The target was ADP-ribosylation factor 1 from a flowering plant (Mesangiospermae).

Target sequence: MGIMFTRLFSSLFGNKEARILVLGLDNAGKTTILYRLQMGEVVSTIPTIGFNVETVQYNNIKFQVWDLGGQTSIRPYWRCYFPNTQAIIYVVDSSDTERLVIAKDEFHAILEEEELRGAVVLIFANKQDLPGALDDAAVTEALELHKIKNRQWAIFKTSAIKGEGLFEGLDWLSNTLKSIGG

Starting minibinder sequence: SEEREREKEAKIMAILQKMIANSDAYSDAVEAVLADDGEGVNEETKRARIRPLRRRHQRRQERLNRELLRVLQ

All structures and outcomes described here were predicted rather than measured, and real binding may differ.

The design S27A+E31D+L34F was a far poorer predicted binder than the starting sequence, which remained the incumbent. On binder helix 1, S27 had hydrogen-bonded to the backbone of target Q57, while E31 and L34 had grazed target Q57 and Q38, respectively. The new design could not be placed reliably on the target. Removing the serine hydroxyl may have contributed, but the three effects could not be separated.

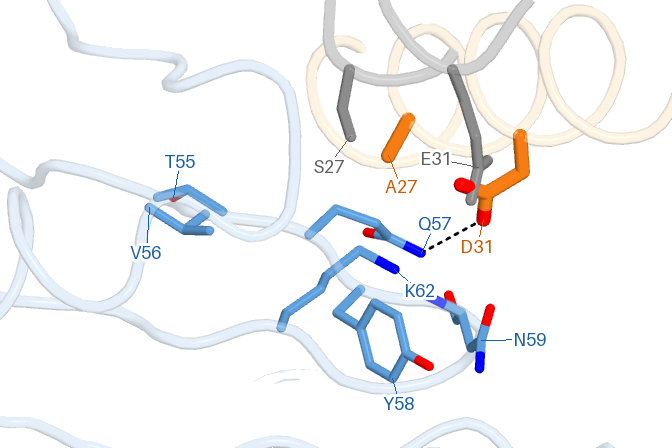
Replacements S27A and E31D, with old side chains in gray, new ones in orange, and target residues, including T55, Q57 and N59, in blue. The close-ups each come from a single predicted structure, whose polar contacts are dashed; the text follows the consensus of the predictions, so the two can differ.

With R47K, on helix 2, predicted binding was essentially unchanged. The arginine had rested against target E41, and the lysine lay against both E41 and M39 of the target. Either positive side chain apparently suited this acidic neighbor, and the incumbent was kept.

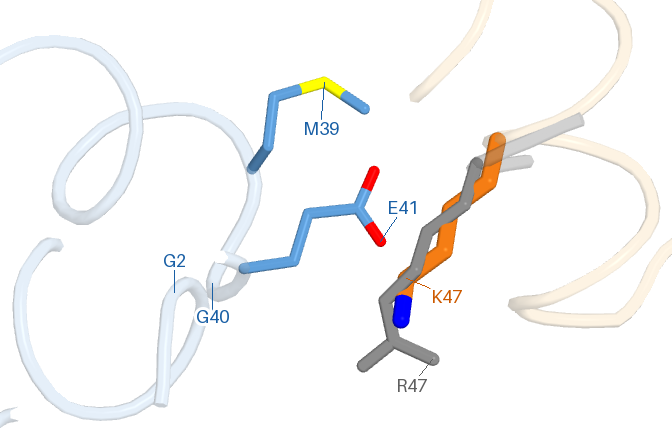
R47K beside target M39, G40 and E41.

The pair E9M+L16R was computed to be strongly unfavorable and was discarded. Both original helix 1 residues had contacted target Y77, and L16 had also lain against target F51. No dependable complex emerged after the change. Burying a charged arginine among aromatic rings was a plausible cause, although a contribution from E9M could not be excluded.

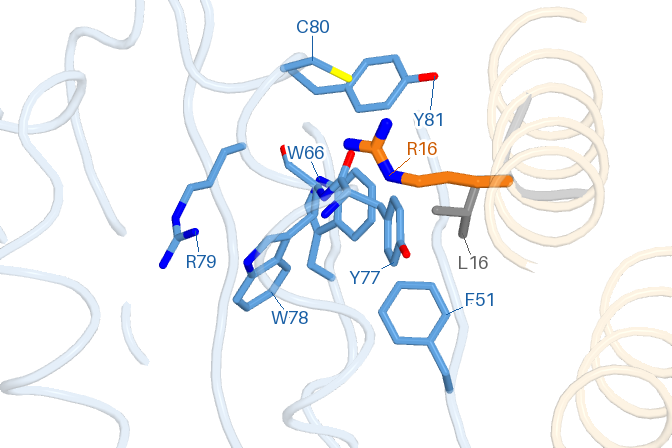
L16R overlaid on the incumbent's pose, near target F51, W66, Y77 and Y81.

Computed binding went down sharply with L16Q alone, so leucine was retained. Where the leucine had fitted against target F51 and Y77, glutamine left the binder's placement uncertain. The two side chains are similar in size, but an amide needs hydrogen-bond partners when removed from water, which suggested that this site called for a nonpolar group.

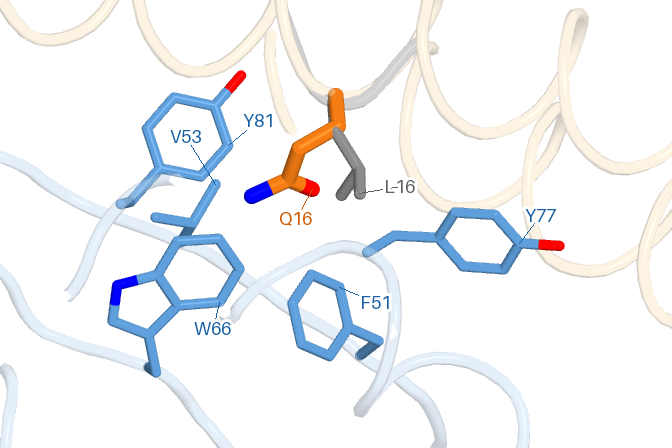
L16Q superimposed on the incumbent's pose, among target F51, V53, W66, Y77 and Y81.

Predicted binding was greatly reduced by S23Q+E31D+R51K, and the incumbent stood. Binder S23, on helix 1, had sat against target E54 and T55, hydrogen-bonding to the former and to the backbone of the latter. Binder E31 had only brushed target Q57, and R51, on helix 2, had lacked a consistent partner. Glutamine may have been too bulky at position 23, but there was no trustworthy bound structure to confirm this, and E31D had also appeared in an earlier unfavorable design.

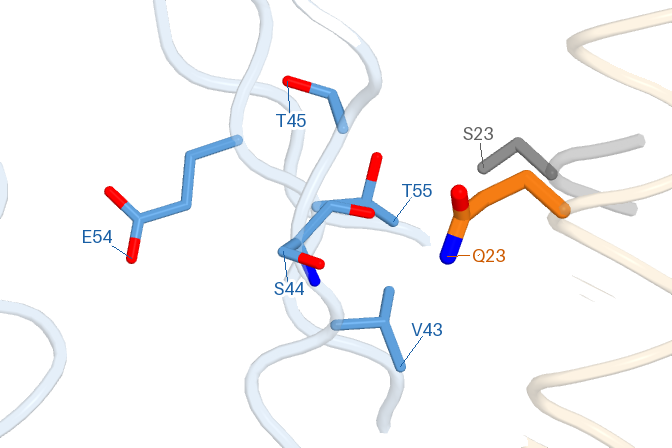
S23Q with target V43, T45, E54 and T55.

The replacement Q17D, on helix 1, gave a better predicted binder, which became the incumbent. Glutamine had made only glancing contact with target Y81, whereas aspartate formed a hydrogen bond to it. A carboxylate is a good acceptor for a tyrosine hydroxyl, and the shorter side chain probably held it at a suitable distance.

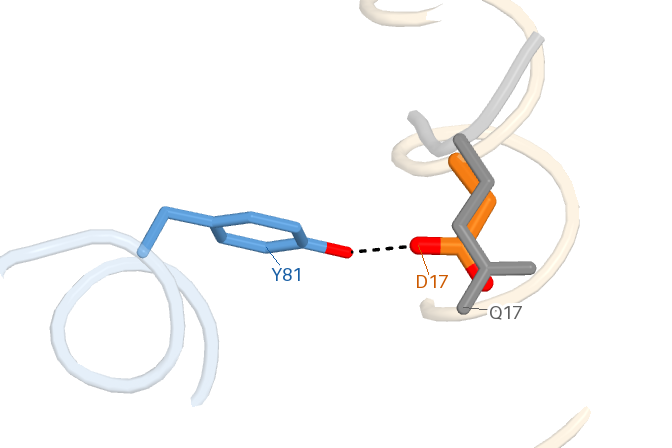
Q17D next to target Y81.

Adding D24Q+L34N+Q58E to this incumbent was computed to be unfavorable, and the replacements were dropped. On helix 1, neutral Q24 gave up the salt bridge that aspartate had made with target K62, and N34 only skimmed target M1, Q38 and M39, where leucine had pressed against Q38. On helix 2, E58 gained a contact with target I46. The losses seemed to outweigh that gain, though their separate costs were unknown.

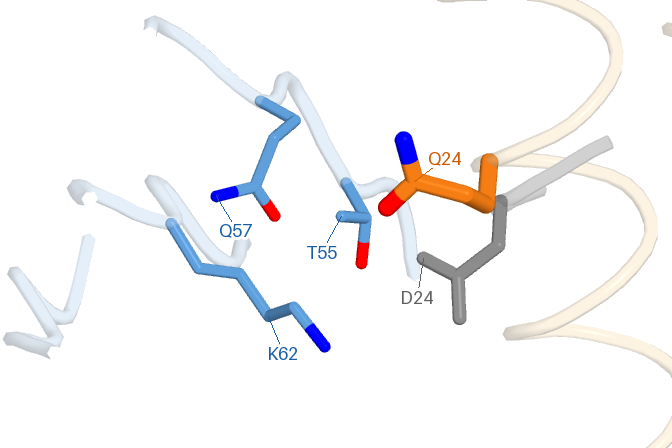
D24Q near target T55, Q57 and K62.

With D17V, computed binding went down steeply. Valine could not hydrogen-bond to target Y81 and scarcely reached it. Nearby, binder M13 lost contact with target C80 and Y81, and binder L16 with Y81, while a new salt bridge between binder R51 and target E41 evidently did not compensate. Aspartate, which was kept, had now outperformed both glutamine and valine, perhaps because its hydrogen bond helped seat the neighboring nonpolar residues.

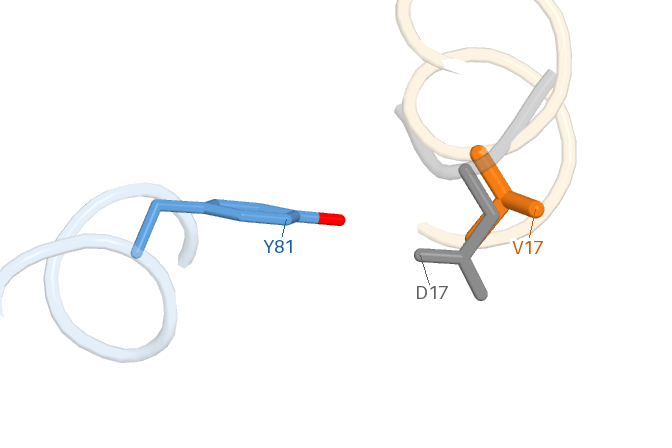
D17V beside target Y81.

The design E9D+M13K+E31A was a poorer predicted binder and was set aside. On helix 1, D9 stayed against target Y77 and added a hydrogen bond to it. However, K13 kept methionine's contacts with target C80 and Y81 but not Y77, and A31 lost a hydrogen bond to the backbone of target M1. Either loss, or the cost of placing lysine's charge on a largely nonpolar surface, could have accounted for the result.

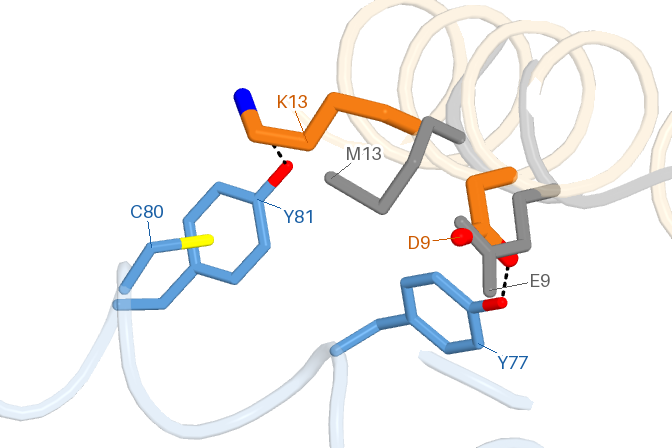
M13K and E9D with target Y77, C80 and Y81.

For I12E+E31V+L69G, predicted binding was severely reduced, leaving the incumbent in place. Binder I12 had leaned on target Y77, E31 had bonded to the backbone of target M1, and L69, on helix 2, had met target Q71. The altered binder had no well-defined position on the target. A charge beside an aromatic ring, a lost hydrogen bond and a helix-weakening glycine were all possible causes.

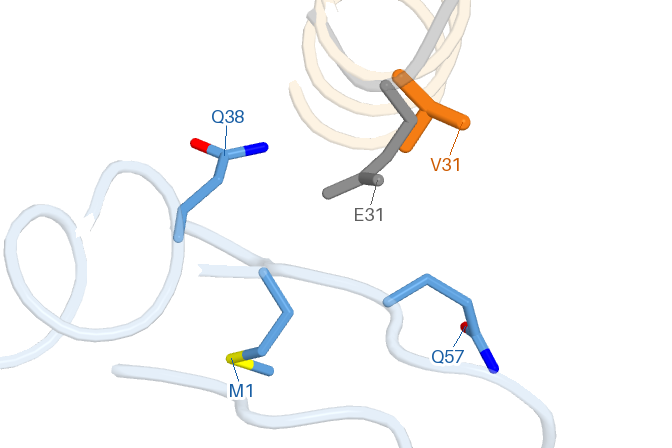
E31V laid onto the incumbent's pose, near target M1, Q38 and Q57.

The combination E9D+S27G+H57Y was computed to be favorable and became the incumbent, with D17 retained. On helix 2, histidine had hydrogen-bonded to target E54. The longer tyrosine lay against E54 and bonded instead to target N52 and the backbone of target V53. Binder D9 again bonded to target Y77, while G27 gave up serine's bond to the backbone of target Q57. Binder S23 also exchanged its bond to target E54 for one to the V53 backbone. The new bonds plausibly helped, but no single replacement could be credited.

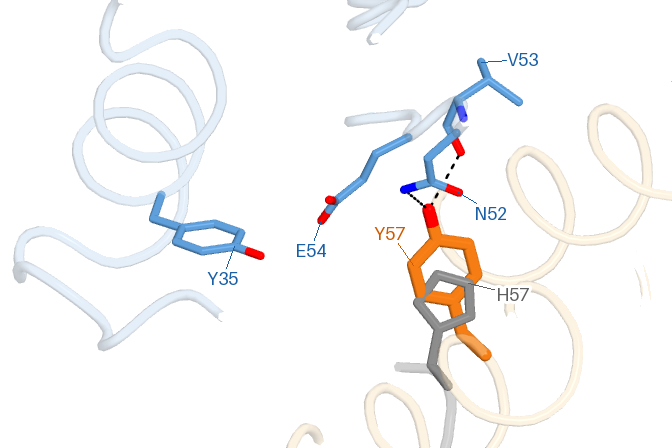
H57Y among target Y35, N52, V53 and E54.

Computed binding went down markedly with Y57H+N65Q, and neither replacement was kept. Histidine returned to bonding with target E54, abandoning tyrosine's bonds to N52 and V53. Farther along helix 2, Q65 preserved asparagine's bond to the backbone of target F51 and added one to target N52, but lost that to the I49 backbone. Binder L16 and I20 also parted from target Y77 and W66, respectively. The result was consistent with a preference for tyrosine at position 57, without isolating it.

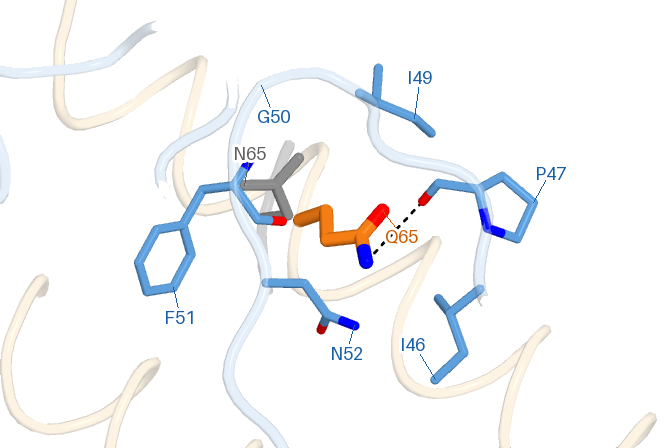
N65Q alongside target I49, G50, F51 and N52.

Predicted binding was improved by S23A+N65R, and both replacements passed into the incumbent. Alanine rested against target E54, giving up serine's hydrogen bonds to target V53 and T55. Arginine lay along target G50 and F51, keeping the bond to the F51 backbone but not that to I49. Hydrogen bonds were thus lost, and the contacts did not fully explain the gain. Alanine's strong helical preference or the broader contact of arginine's long side chain may have mattered more.

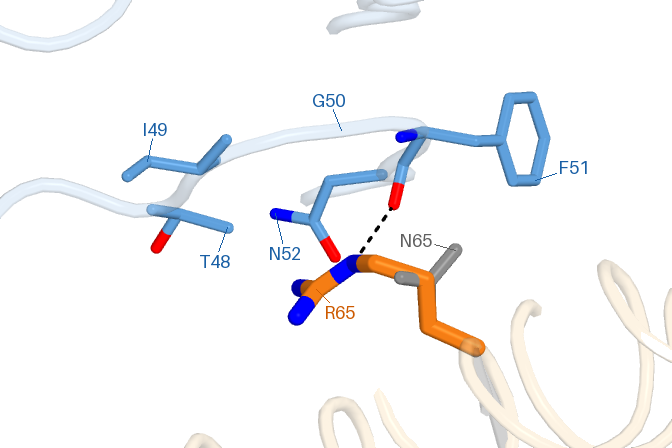
N65R near target T48, I49, G50, F51 and N52.

The helix 2 pair R47Q+L68I made a much poorer predicted binder and was rejected. Glutamine lost the salt bridge to target E41, and isoleucine touched target F51 but no longer I74. Binder L16 and I20 also lost their respective contacts with target F51 and W66. The missing charge may have been responsible, as may isoleucine's shape, since it branches closer to the backbone than leucine does.

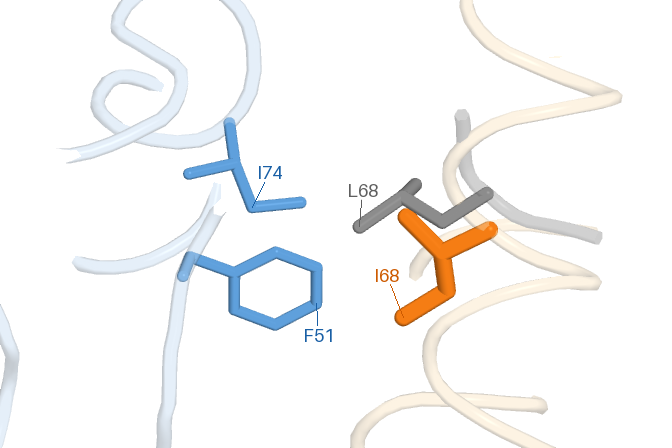
L68I with target F51 and I74.

On its own, R54F was computed to be highly unfavorable, so arginine stayed. From helix 2, it had contacted target Y35 and T45, hydrogen-bonded to Y35 and formed a salt bridge with target E54. Phenylalanine kept only nonpolar contact with Y35, and binder E31 and L34 lost contacts elsewhere. This site appeared to need the charge and hydrogen-bond donors of arginine, which a phenyl ring could not supply.

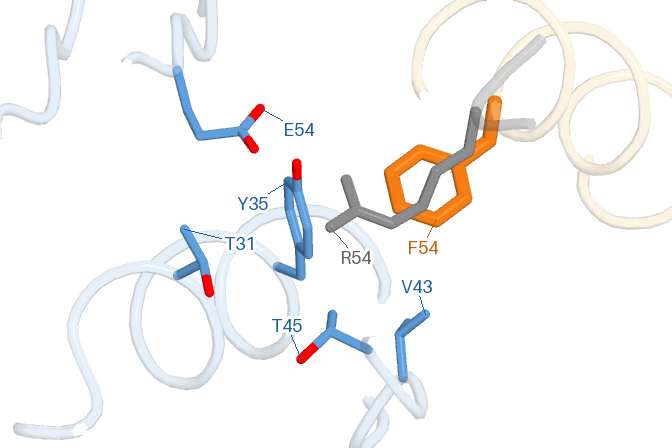
R54F among target Y35, V43, T45 and E54.

Predicted binding was greatly reduced by Y57G, which was not carried forward. Glycine made no lasting contact where tyrosine had engaged target N52, V53 and E54, and binder Q61 also lost its hydrogen bond to N52. This single replacement pointed to a central role for the tyrosine, although glycine's flexibility may also have loosened helix 2.

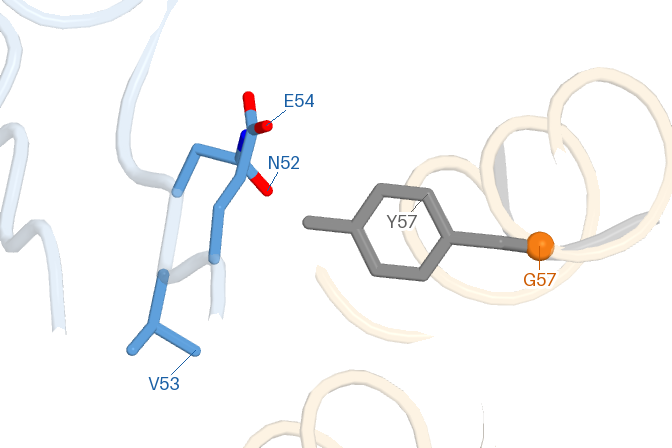
Y57G opposite target N52, V53 and E54.

With R47N+R65M, computed binding went down, and the incumbent held. Asparagine only brushed target M39 and E41, forming no salt bridge. Methionine lay against target F51 and N52 but could not donate arginine's hydrogen bond to the F51 backbone. Each replacement removed a positive charge and a polar interaction, so either could have been costly.

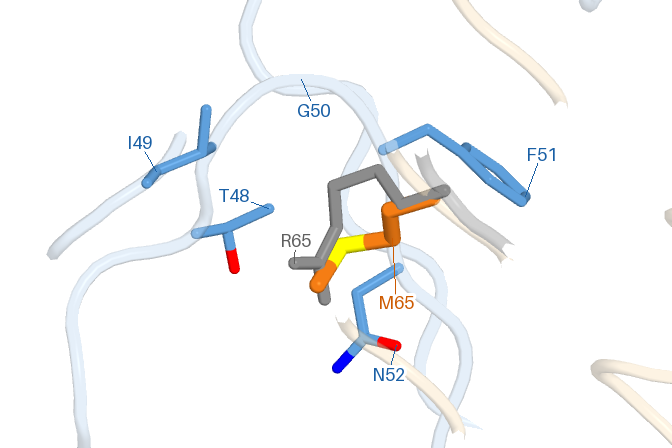
R65M beside target I49, G50, F51 and N52.

The design R47E+Q61K was a far poorer predicted binder and was not adopted. Binder E47 put a negative charge close to target E41, where a salt bridge had been. Also on helix 2, K61 kept a hydrogen bond to target N52 and gained a salt bridge with target E54, but lost glutamine's bond to the V53 backbone. Binder E31 also lost its contacts with target Q57, Y58 and N59. Charge repulsion was a likely contributor, though it could not be separated from the effect of Q61K.

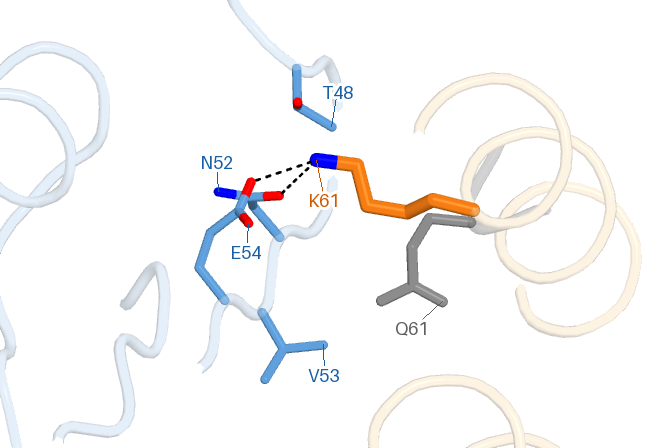
Q61K with target T48, N52, V53 and E54.

The best design overall therefore carried E9D+Q17D+S23A+S27G+H57Y+N65R. It was a far better predicted binder than the starting sequence, and its interface was modelled with confidence.

Final sequence: SEEREREKDAKIMAILDKMIANADAYGDAVEAVLADDGEGVNEETKRARIRPLRRRYQRRQERLRRELLRVLQ

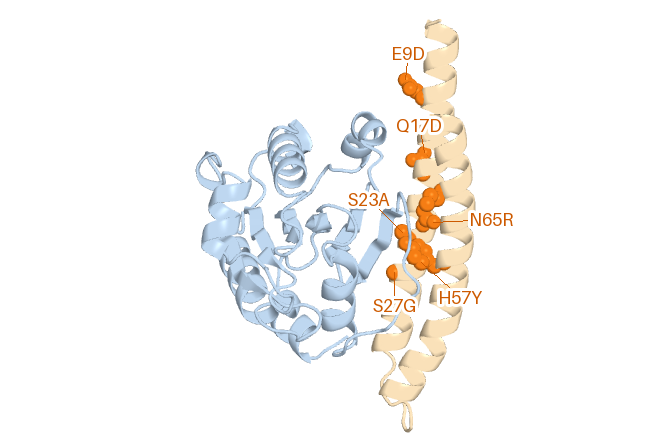
The whole final complex, with the target in pale blue, the binder in pale orange, and side chains that differ from the start as orange spheres.

Taken together, the predictions favored a binder that covered the target's aromatic patch of F51, W66, Y77 and Y81 with nonpolar side chains. Helix 1 supplied I12, M13, L16, M19 and I20, while L68 and L72 on helix 2 extended the cover to target I74. The clearest evidence was for L16, where even a neutral polar replacement was very costly. At the rim of the patch, short hydrogen-bond acceptors suited the tyrosines: binder D17 for target Y81 and, less certainly, binder D9 for target Y77.

Along target G50 to E54, the predictions favored long side chains able to donate hydrogen bonds. Binder R54 and Y57 were supported by single replacements, and Q61 and R65 only by combinations. Combinations also suggested a small residue at binder position 23, an acid at 24 facing target K62, and a positive charge at 47 facing target E41, where lysine served about as well as arginine. The changes to avoid, on this computed evidence, were polar or charged groups within the nonpolar face, an acid beside target E41, and replacements that stripped the hydrogen-bonding groups from binder positions 17, 54 and 57.